Mutations in a minibinder against a Bacteroidales Arm DNA-binding domain

The binder covered a mixed surface on an Arm DNA-binding domain-containing protein from Bacteroidales. The site ran from a loop bearing lysine and aliphatic side chains, across strands with tyrosines and histidines in and around them, to the side of a helix.

Target sequence: MPTVVVRFETCKKAIGYGTVYYRIYKGHNRRMEFSSHLHLPTSSWDETTKTIRGEHPKACLFRAQMEADLRLLNRIITEDVTGRLTMGDMIAIFKHQRTIIK

Starting binder, 94 residues: MSVEEKKERALRALREKLAYFKRQVDKVPVKELNEYKWFVAEEMMFGAEEAKEEILPLMSSEEEKAEFDRELREIFKKLEELMRRIEERARREQ

Predicted starting complex, target first:
């Protein structure tokens, strides 16, 4: 069964900010990764728990967005009971169905 | 529009946006500098990622991709300078 993990990548050249990426694993050592477009201070990222911390309004908003995104990605994966979707198909479905929390 | 024109338009838009943020930084109240820093970072990172997602798949050579990446890195070096300026101002003016 495919799995989803969250990865945080710091922009090495810019600024103490990074980006949350979603990574899907399917099959033997096969993976695809794509950007959530959630860009936040490195200090707001908890690598141990893989969560966005703090009470800043944007941190709260992004935390809610990431939680909703993961729920959607996991639903797409579990509803593919025959395993026929490629990782690219899953990402396309996700991007089509994703709702940006305001 | 050709791939090269799309690239040049995207790079110009990013450079102009950064220049605007640099012109406005001294008008931002000290208490709002942390929020401004986050806003600037988000706008520039989103724009750069959007440009890469649109343009890189259209490029046929690794040389073209490397050139685009170099141009983006140069813009982000200037963003780093702005971020350091914001941080210094926040410390100095508290």
């Amino acid at each position: 069964m495919p799995t989803v993990v969250v990865r945080f990548e710091t922009c090495k050249k810019a600024i103490g900010y990074g980006t949350v990426y979603y990574r899907i694993y399917k099959g033997h050592n096969r993976r695809m990764e794509f950007s959530s477009h959630l860009h936040l201070p490195t200090s707001s990222w908890d690598e141990t728990t893989k969560t966005i911390r703090g009470e800043h309004p944007k941190a709260c908003l992004f935390r809610a967005q990431m939680e909703a995104d993961l729920r959607l990605l996991n639903r797409i994966i579990t509803e593919d009971v025959t395993g026929r979707l490629t990782m690219g198909d899953m990402i396309a479905i996700f991007k089509h169905q994703r709702t940006i929390i305001k | 529009m050709s791939v090269e024109e799309k690239k040049e338009r995207a790079l110009r838009a990013l450079r102009e946006k950064l220049a605007y943020f640099k012109r406005q930084v001294d008008k931002v109240p000290v208490k709002e500098l942390n929020e401004y820093k986050w806003f600037v970072a988000e706008e520039m990172m989103f724009g750069a990622e959007e440009a890469k997602e649109e343009i890189l798949p259209l490029m046929s050579s690794e040389e073209e991709k490397a050139e685009f990446d170099r141009e983006l890195r140069e813009i982000f070096k200037k963003l780093e300078e702005l971020m350091r300026r914001i941080e210094e101002r926040a410390r100095r003016e508290q």

All structures and binding effects described here were predicted by computation, and none was measured in a laboratory. At the start, the binder's second helix lay across the strands and reached target Lys58 and Phe62, while its third helix met the target loop from Lys13 to Ile15. Each step mutated the parent sequence, meaning the best binder so far, and was compared with it.

Step 1. With p.Trp38Asp, the modelled interaction got weaker. Binder Trp38 had rested against target Tyr17, Leu40, Pro41, His56, Lys58, Ala59 and Phe62, and hydrogen-bonded to the His39 backbone. The variant could not be placed reliably, probably because a short, charged side chain cannot cover that largely nonpolar patch.

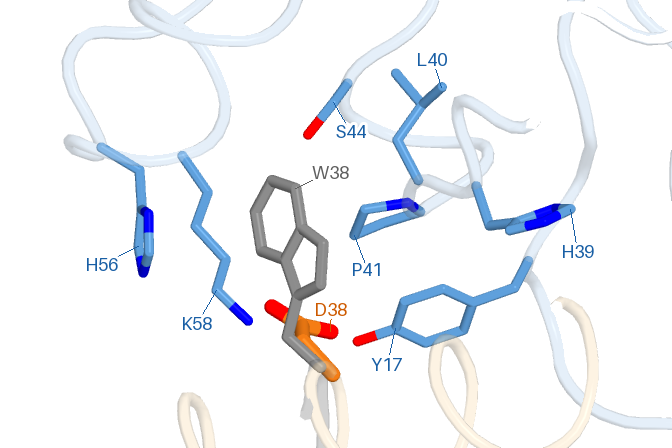
The p.Trp38Asp variant laid onto the parent's pose, with the old side chain gray, the new one orange and target residues, including Tyr17, Leu40 and Pro41, blue. Throughout, dashed lines are the polar contacts of just the one model drawn; the text counts only contacts that most of the models share.

Step 2. The predicted effect of p.Glu80Leu was large and positive. On the binder's third helix, the glutamate had leaned against target Lys13 and Ala14, whereas the leucine met Ile15. An aliphatic side chain plausibly suited this nonpolar part of the loop better than a carboxylate. The variant became the parent sequence.

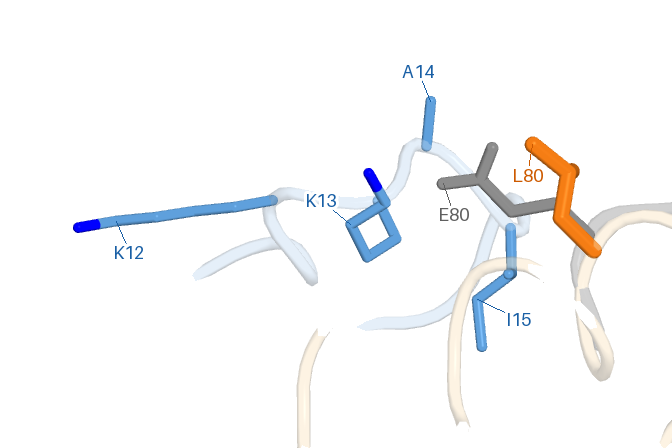
The p.Glu80Leu site with target Lys12, Lys13, Ala14 and Ile15.

Step 3. The mutation p.Phe46Gly made the modelled interaction much weaker. Binder Phe46 had laid its ring against target His37, with a backbone hydrogen bond to His39, and the variant had no dependable binding position. Glycine removed the ring and may also have loosened the second helix.

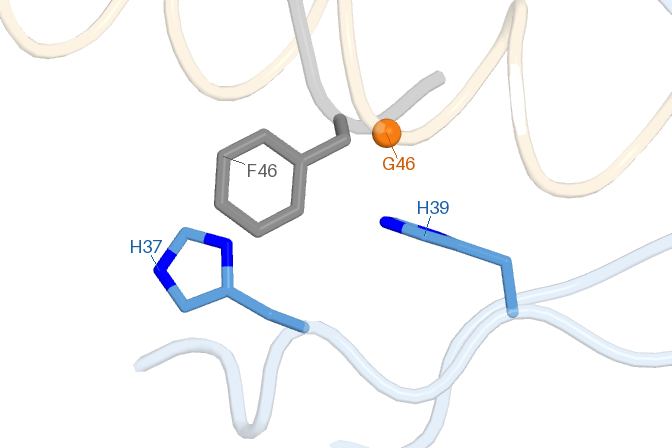
The p.Phe46Gly site with target His37 and His39.

Step 4. For p.Glu53Ile + p.Arg73Ala, the predicted effect was strongly negative. Binder Glu53 had hydrogen-bonded to target His37, while binder Arg73 only grazed target Lys13. Isoleucine cannot make that bond, but the variant's placement was uncertain and neither mutation could be blamed separately.

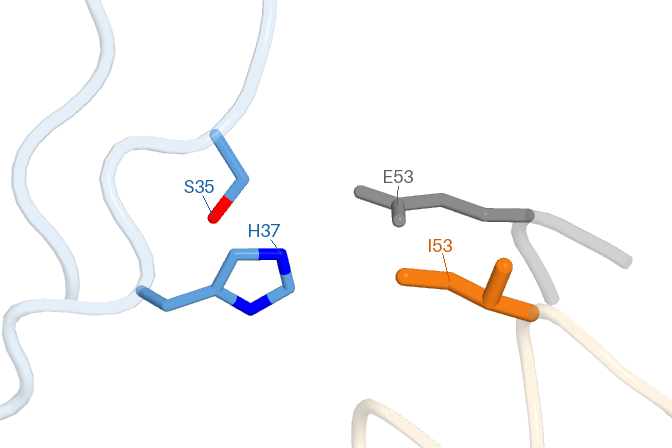
The p.Glu53Ile site with target Ser35 and His37.

Step 5. When p.Trp38Asp was repeated on the parent sequence carrying Leu80, the modelled interaction became far weaker. The tryptophan had occupied the same patch, here with an added backbone hydrogen bond to target Tyr17. Again no trustworthy complex emerged, consistent with the indole acting as an anchor.

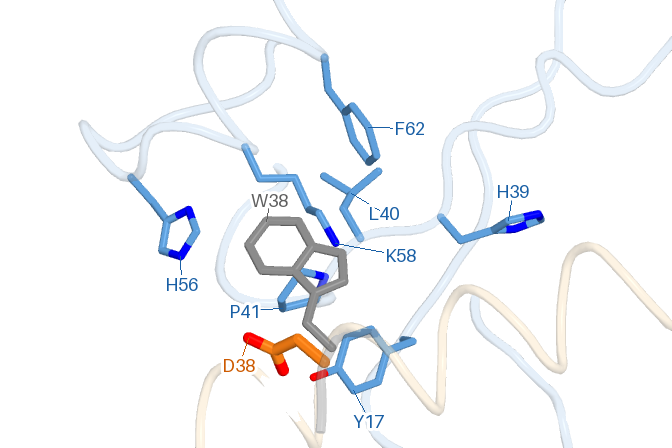
The p.Trp38Asp variant laid onto the parent's pose, near target Tyr17, Pro41 and Phe62.

Step 6. Together, p.Trp38Asp + p.Phe46Gly had a large negative predicted effect. Binder Asp38 touched and hydrogen-bonded to target Tyr17 but reached none of the tryptophan's other partners, and binder Gly46 only brushed target His39. The hydrogen bond from binder Glu35 to target His56 also disappeared. Neither mutation rescued the other.

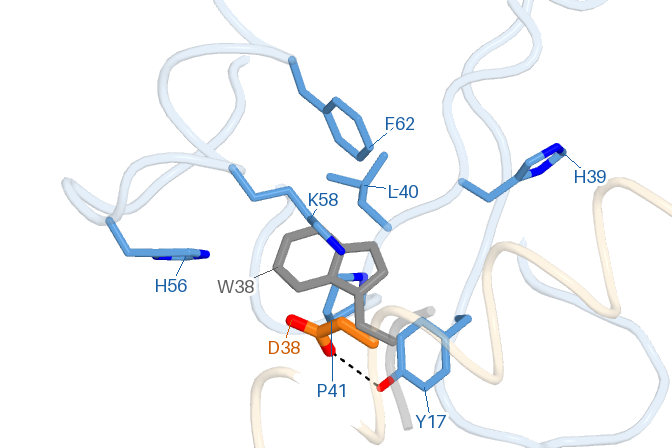
The p.Trp38Asp site with target residues including Tyr17, His39 and His56.

Step 7. With p.Phe46Gly + p.Arg73Asp, the modelled interaction got stronger. Where the arginine had hardly met target Lys13, binder Asp73 formed a salt bridge, and binder Asp69 gained a salt bridge and a backbone hydrogen bond to the same lysine. Binder Met45 also reached target Ala14. Against this, the ring contact with target His37 was lost, as were the contacts with His56 and a backbone hydrogen bond to Tyr17. Since the glycine alone had been harmful on this parent sequence, the credit pointed to Asp73, probably for replacing a like charge with an opposite one. Both mutations were carried forward.

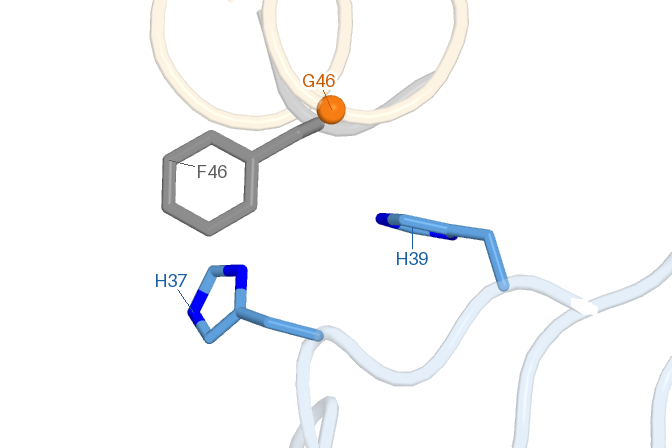
The p.Phe46Gly mutation beside target His37 and His39.

Step 8. After p.Met83Val, the modelled interaction was much weaker. Binder Met83 had only skimmed target Tyr17, and the valine made no lasting contact. So small a change in contacts did not explain the result, although valine's poor fit to helices may have contributed.

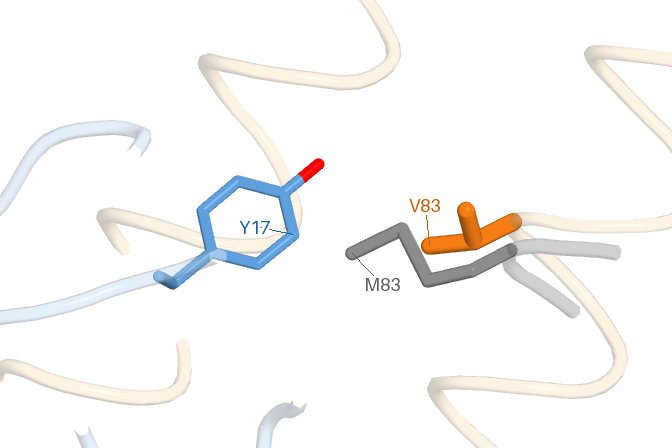
The p.Met83Val site with target Tyr17.

Step 9. The mutation p.Glu42Leu had a strongly negative predicted effect. Binder Glu42 had touched target His39 and formed a salt bridge with Lys58. Leucine nestled against His39, Lys58 and Phe62, while binder Trp38 regained target His56 but lost its hydrogen bond to the His39 backbone. The extra nonpolar contact apparently could not repay the lost polar bonds.

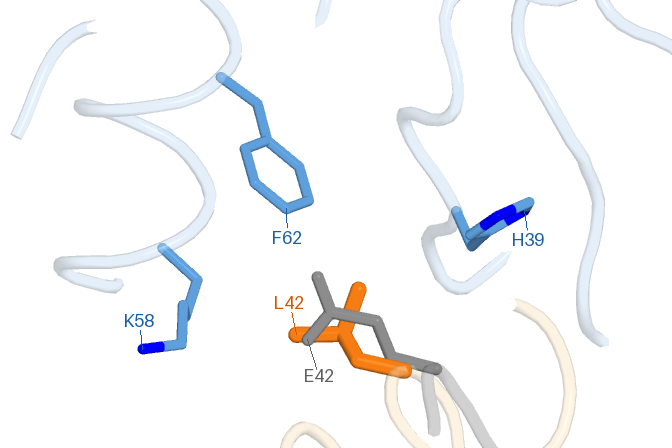
The p.Glu42Leu site with target His39, Lys58 and Phe62.

Step 10. Introducing p.Phe76Tyr weakened the modelled interaction greatly. The tyrosine kept the phenylalanine's contacts with target Lys13 and Ala14 and added Cys11, and the binder gained contacts elsewhere with target His37 and Tyr17. However, target Lys13 lost its contact with binder Leu72 and its backbone hydrogen bond with binder Asp69. The added hydroxyl may have disturbed the fit around the lysine.

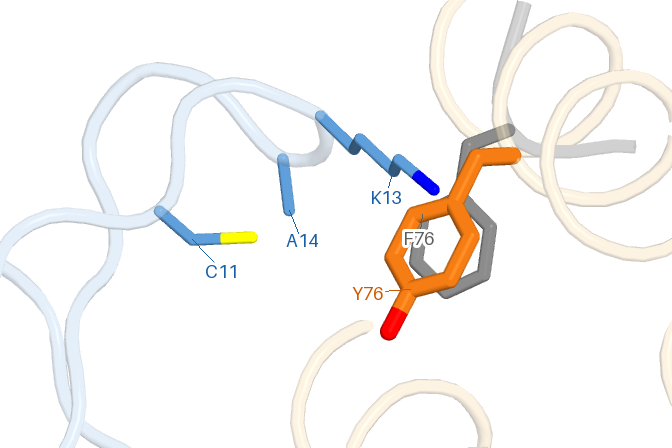
The p.Phe76Tyr site with target Cys11, Lys13 and Ala14.

Step 11. The predicted effect of p.Glu49Ser + p.Leu72Gln was negative. Binder Glu49 had hydrogen-bonded to target Ser35, His37 and His39, whereas the shorter serine scarcely reached His37. Binder Gln72 lay against target Lys13 as the leucine had, and binder Lys52 brought a like charge near that lysine. The lost hydrogen bonds were a likely cause, though the mutations were not tested apart.

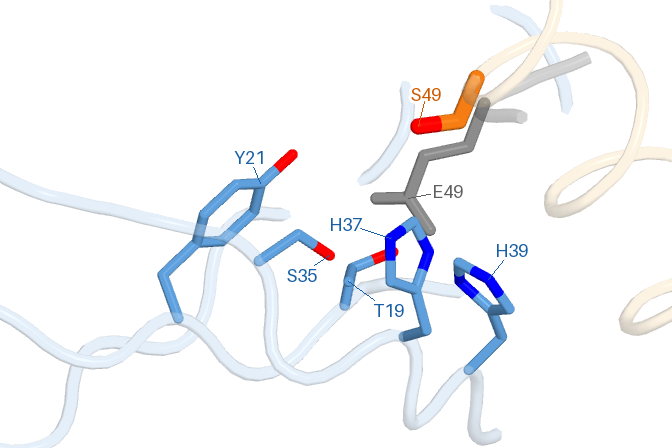
The p.Glu49Ser site with target residues including Ser35, His37 and His39.

Step 12. With p.Asp69Ala, the modelled interaction got far weaker. Binder Asp69 had held target Lys13 through a salt bridge and a backbone hydrogen bond, and the variant found no well-defined position. This suggested that binder Asp73 could not compensate for the missing carboxylate.

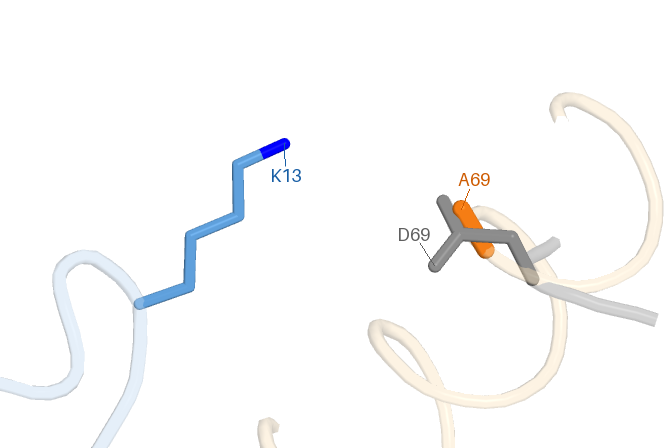
The p.Asp69Ala site with target Lys13.

Step 13. The pair p.Met45Val + p.Asp69Leu gave a large negative predicted effect. Binder Met45 had stretched across target Cys11, Ala14, Tyr17, Gly18 and His39, a span probably beyond valine, and leucine could not replace the salt bridge to target Lys13. The complex could not be modelled reliably. Losing Asp69 alone had already been costly, so the valine's share stayed unknown.

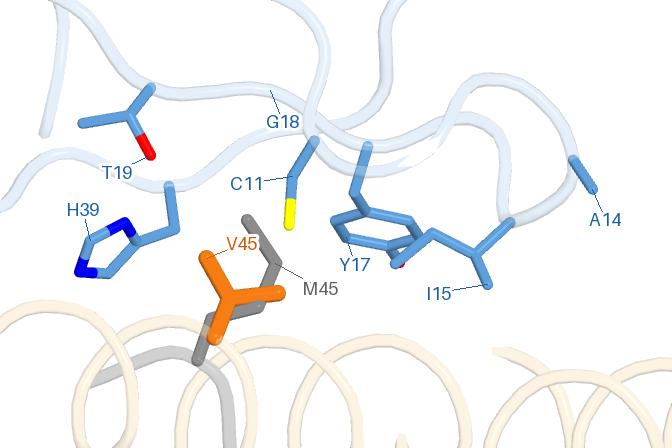
The p.Met45Val site with target residues including Cys11, Tyr17 and His39.

Step 14. The mutation p.Leu80Asn made the modelled interaction stronger. The leucine had sat against target Ala14 and Ile15. Asparagine kept the Ile15 contact and hydrogen-bonded to the backbone of Lys13 and Ile15, although binder Glu42 no longer touched target His39. The amide seemed well matched to the loop's exposed main chain, and this variant became the parent sequence.

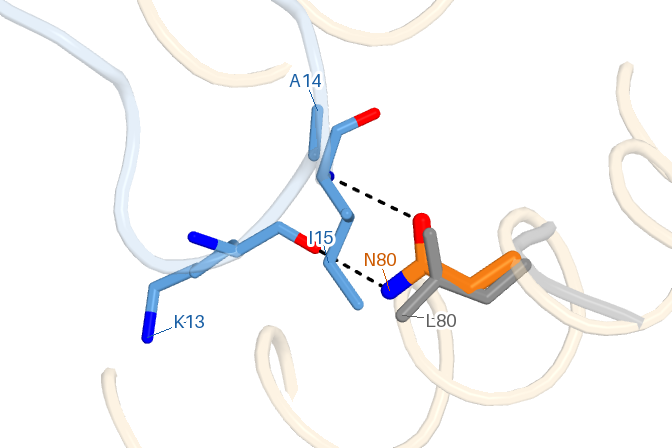
The p.Leu80Asn site with target Lys13, Ala14 and Ile15.

Step 15. For p.Asn80Trp, the predicted effect was strongly negative. Tryptophan lay against target Lys13 and Ala14, giving up the asparagine's hydrogen bonds and its Ile15 contact. Binder Glu42 regained target His39, but binder Asp69 lost its backbone hydrogen bond to target Lys13. The bulky ring probably could not sit as snugly on the loop.

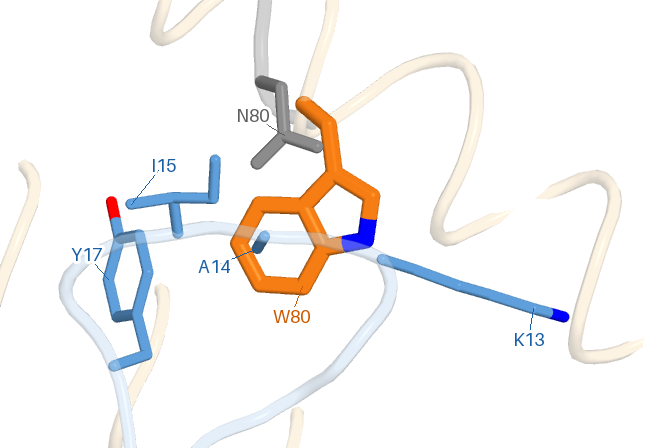
The p.Asn80Trp site with target Lys13, Ala14, Ile15 and Tyr17.

Step 16. After p.Glu53Ser, the modelled interaction was essentially unchanged. By now binder Glu53 made only glancing contact with target Ser35 and His37, so there was presumably little to lose. The serine had no stable partner, and binder Glu49 lost its packing against target His37. The parent sequence was kept.

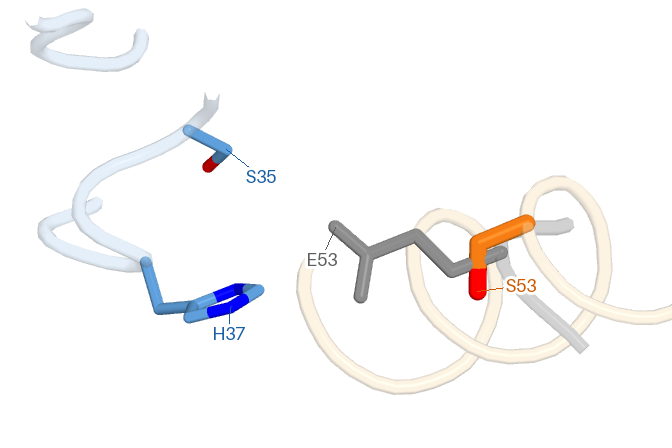
The p.Glu53Ser site with target Ser35 and His37.

Step 17. With p.Phe76His, the modelled interaction became much weaker. Binder Phe76 had covered target Lys13 and Ala14, and the histidine variant could not be positioned with any certainty. As with tyrosine, a more polar ring seemed ill suited to this spot.

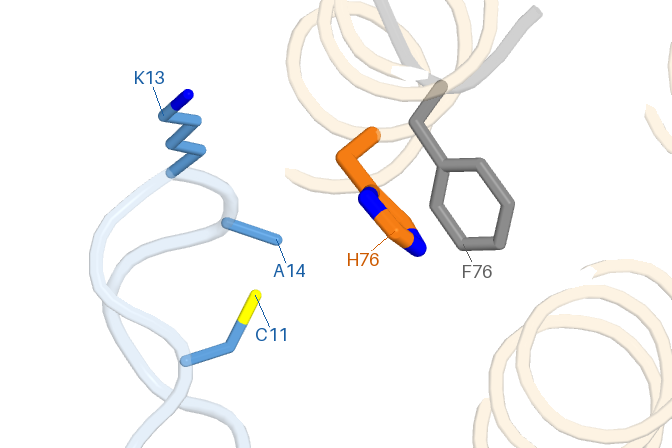
The p.Phe76His site with target Cys11, Lys13 and Ala14.

The best design overall came from step 14 and differed from the start by p.Phe46Gly + p.Arg73Asp + p.Glu80Asn. Its modelled interaction was far stronger than the starting binder's, and its interface was predicted with confidence.

Final binder: MSVEEKKERALRALREKLAYFKRQVDKVPVKELNEYKWFVAEEMMGGAEEAKEEILPLMSSEEEKAEFDRELDEIFKKLNELMRRIEERARREQ

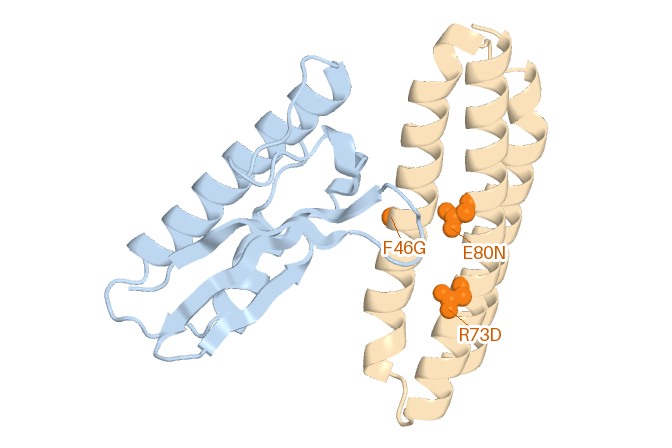
The whole final complex, with the target pale blue, the binder pale orange and the side chains that differ from the start as orange spheres.

On the binder's second helix, the predictions favored tryptophan at 38 for the patch around target Pro41 and Phe62, and glutamate at 42 for target Lys58. Methionine at 45 and a hydrogen-bonding glutamate at 49 also appeared useful, though each was changed only alongside another mutation. Position 53 tolerated serine, while glycine at 46 was favored only in company with Asp73.

On the third helix, the predictions favored surrounding target Lys13 with aspartates at binder positions 69 and 73 and phenylalanine at 76. At 80 they preferred a side chain that reached target Ile15, best of all an asparagine that also bonded to the loop's backbone. They argued against aspartate at 38, leucine at 42, loss of the charge at 69, more polar rings at 76, glutamate or tryptophan at 80, and valine at 83.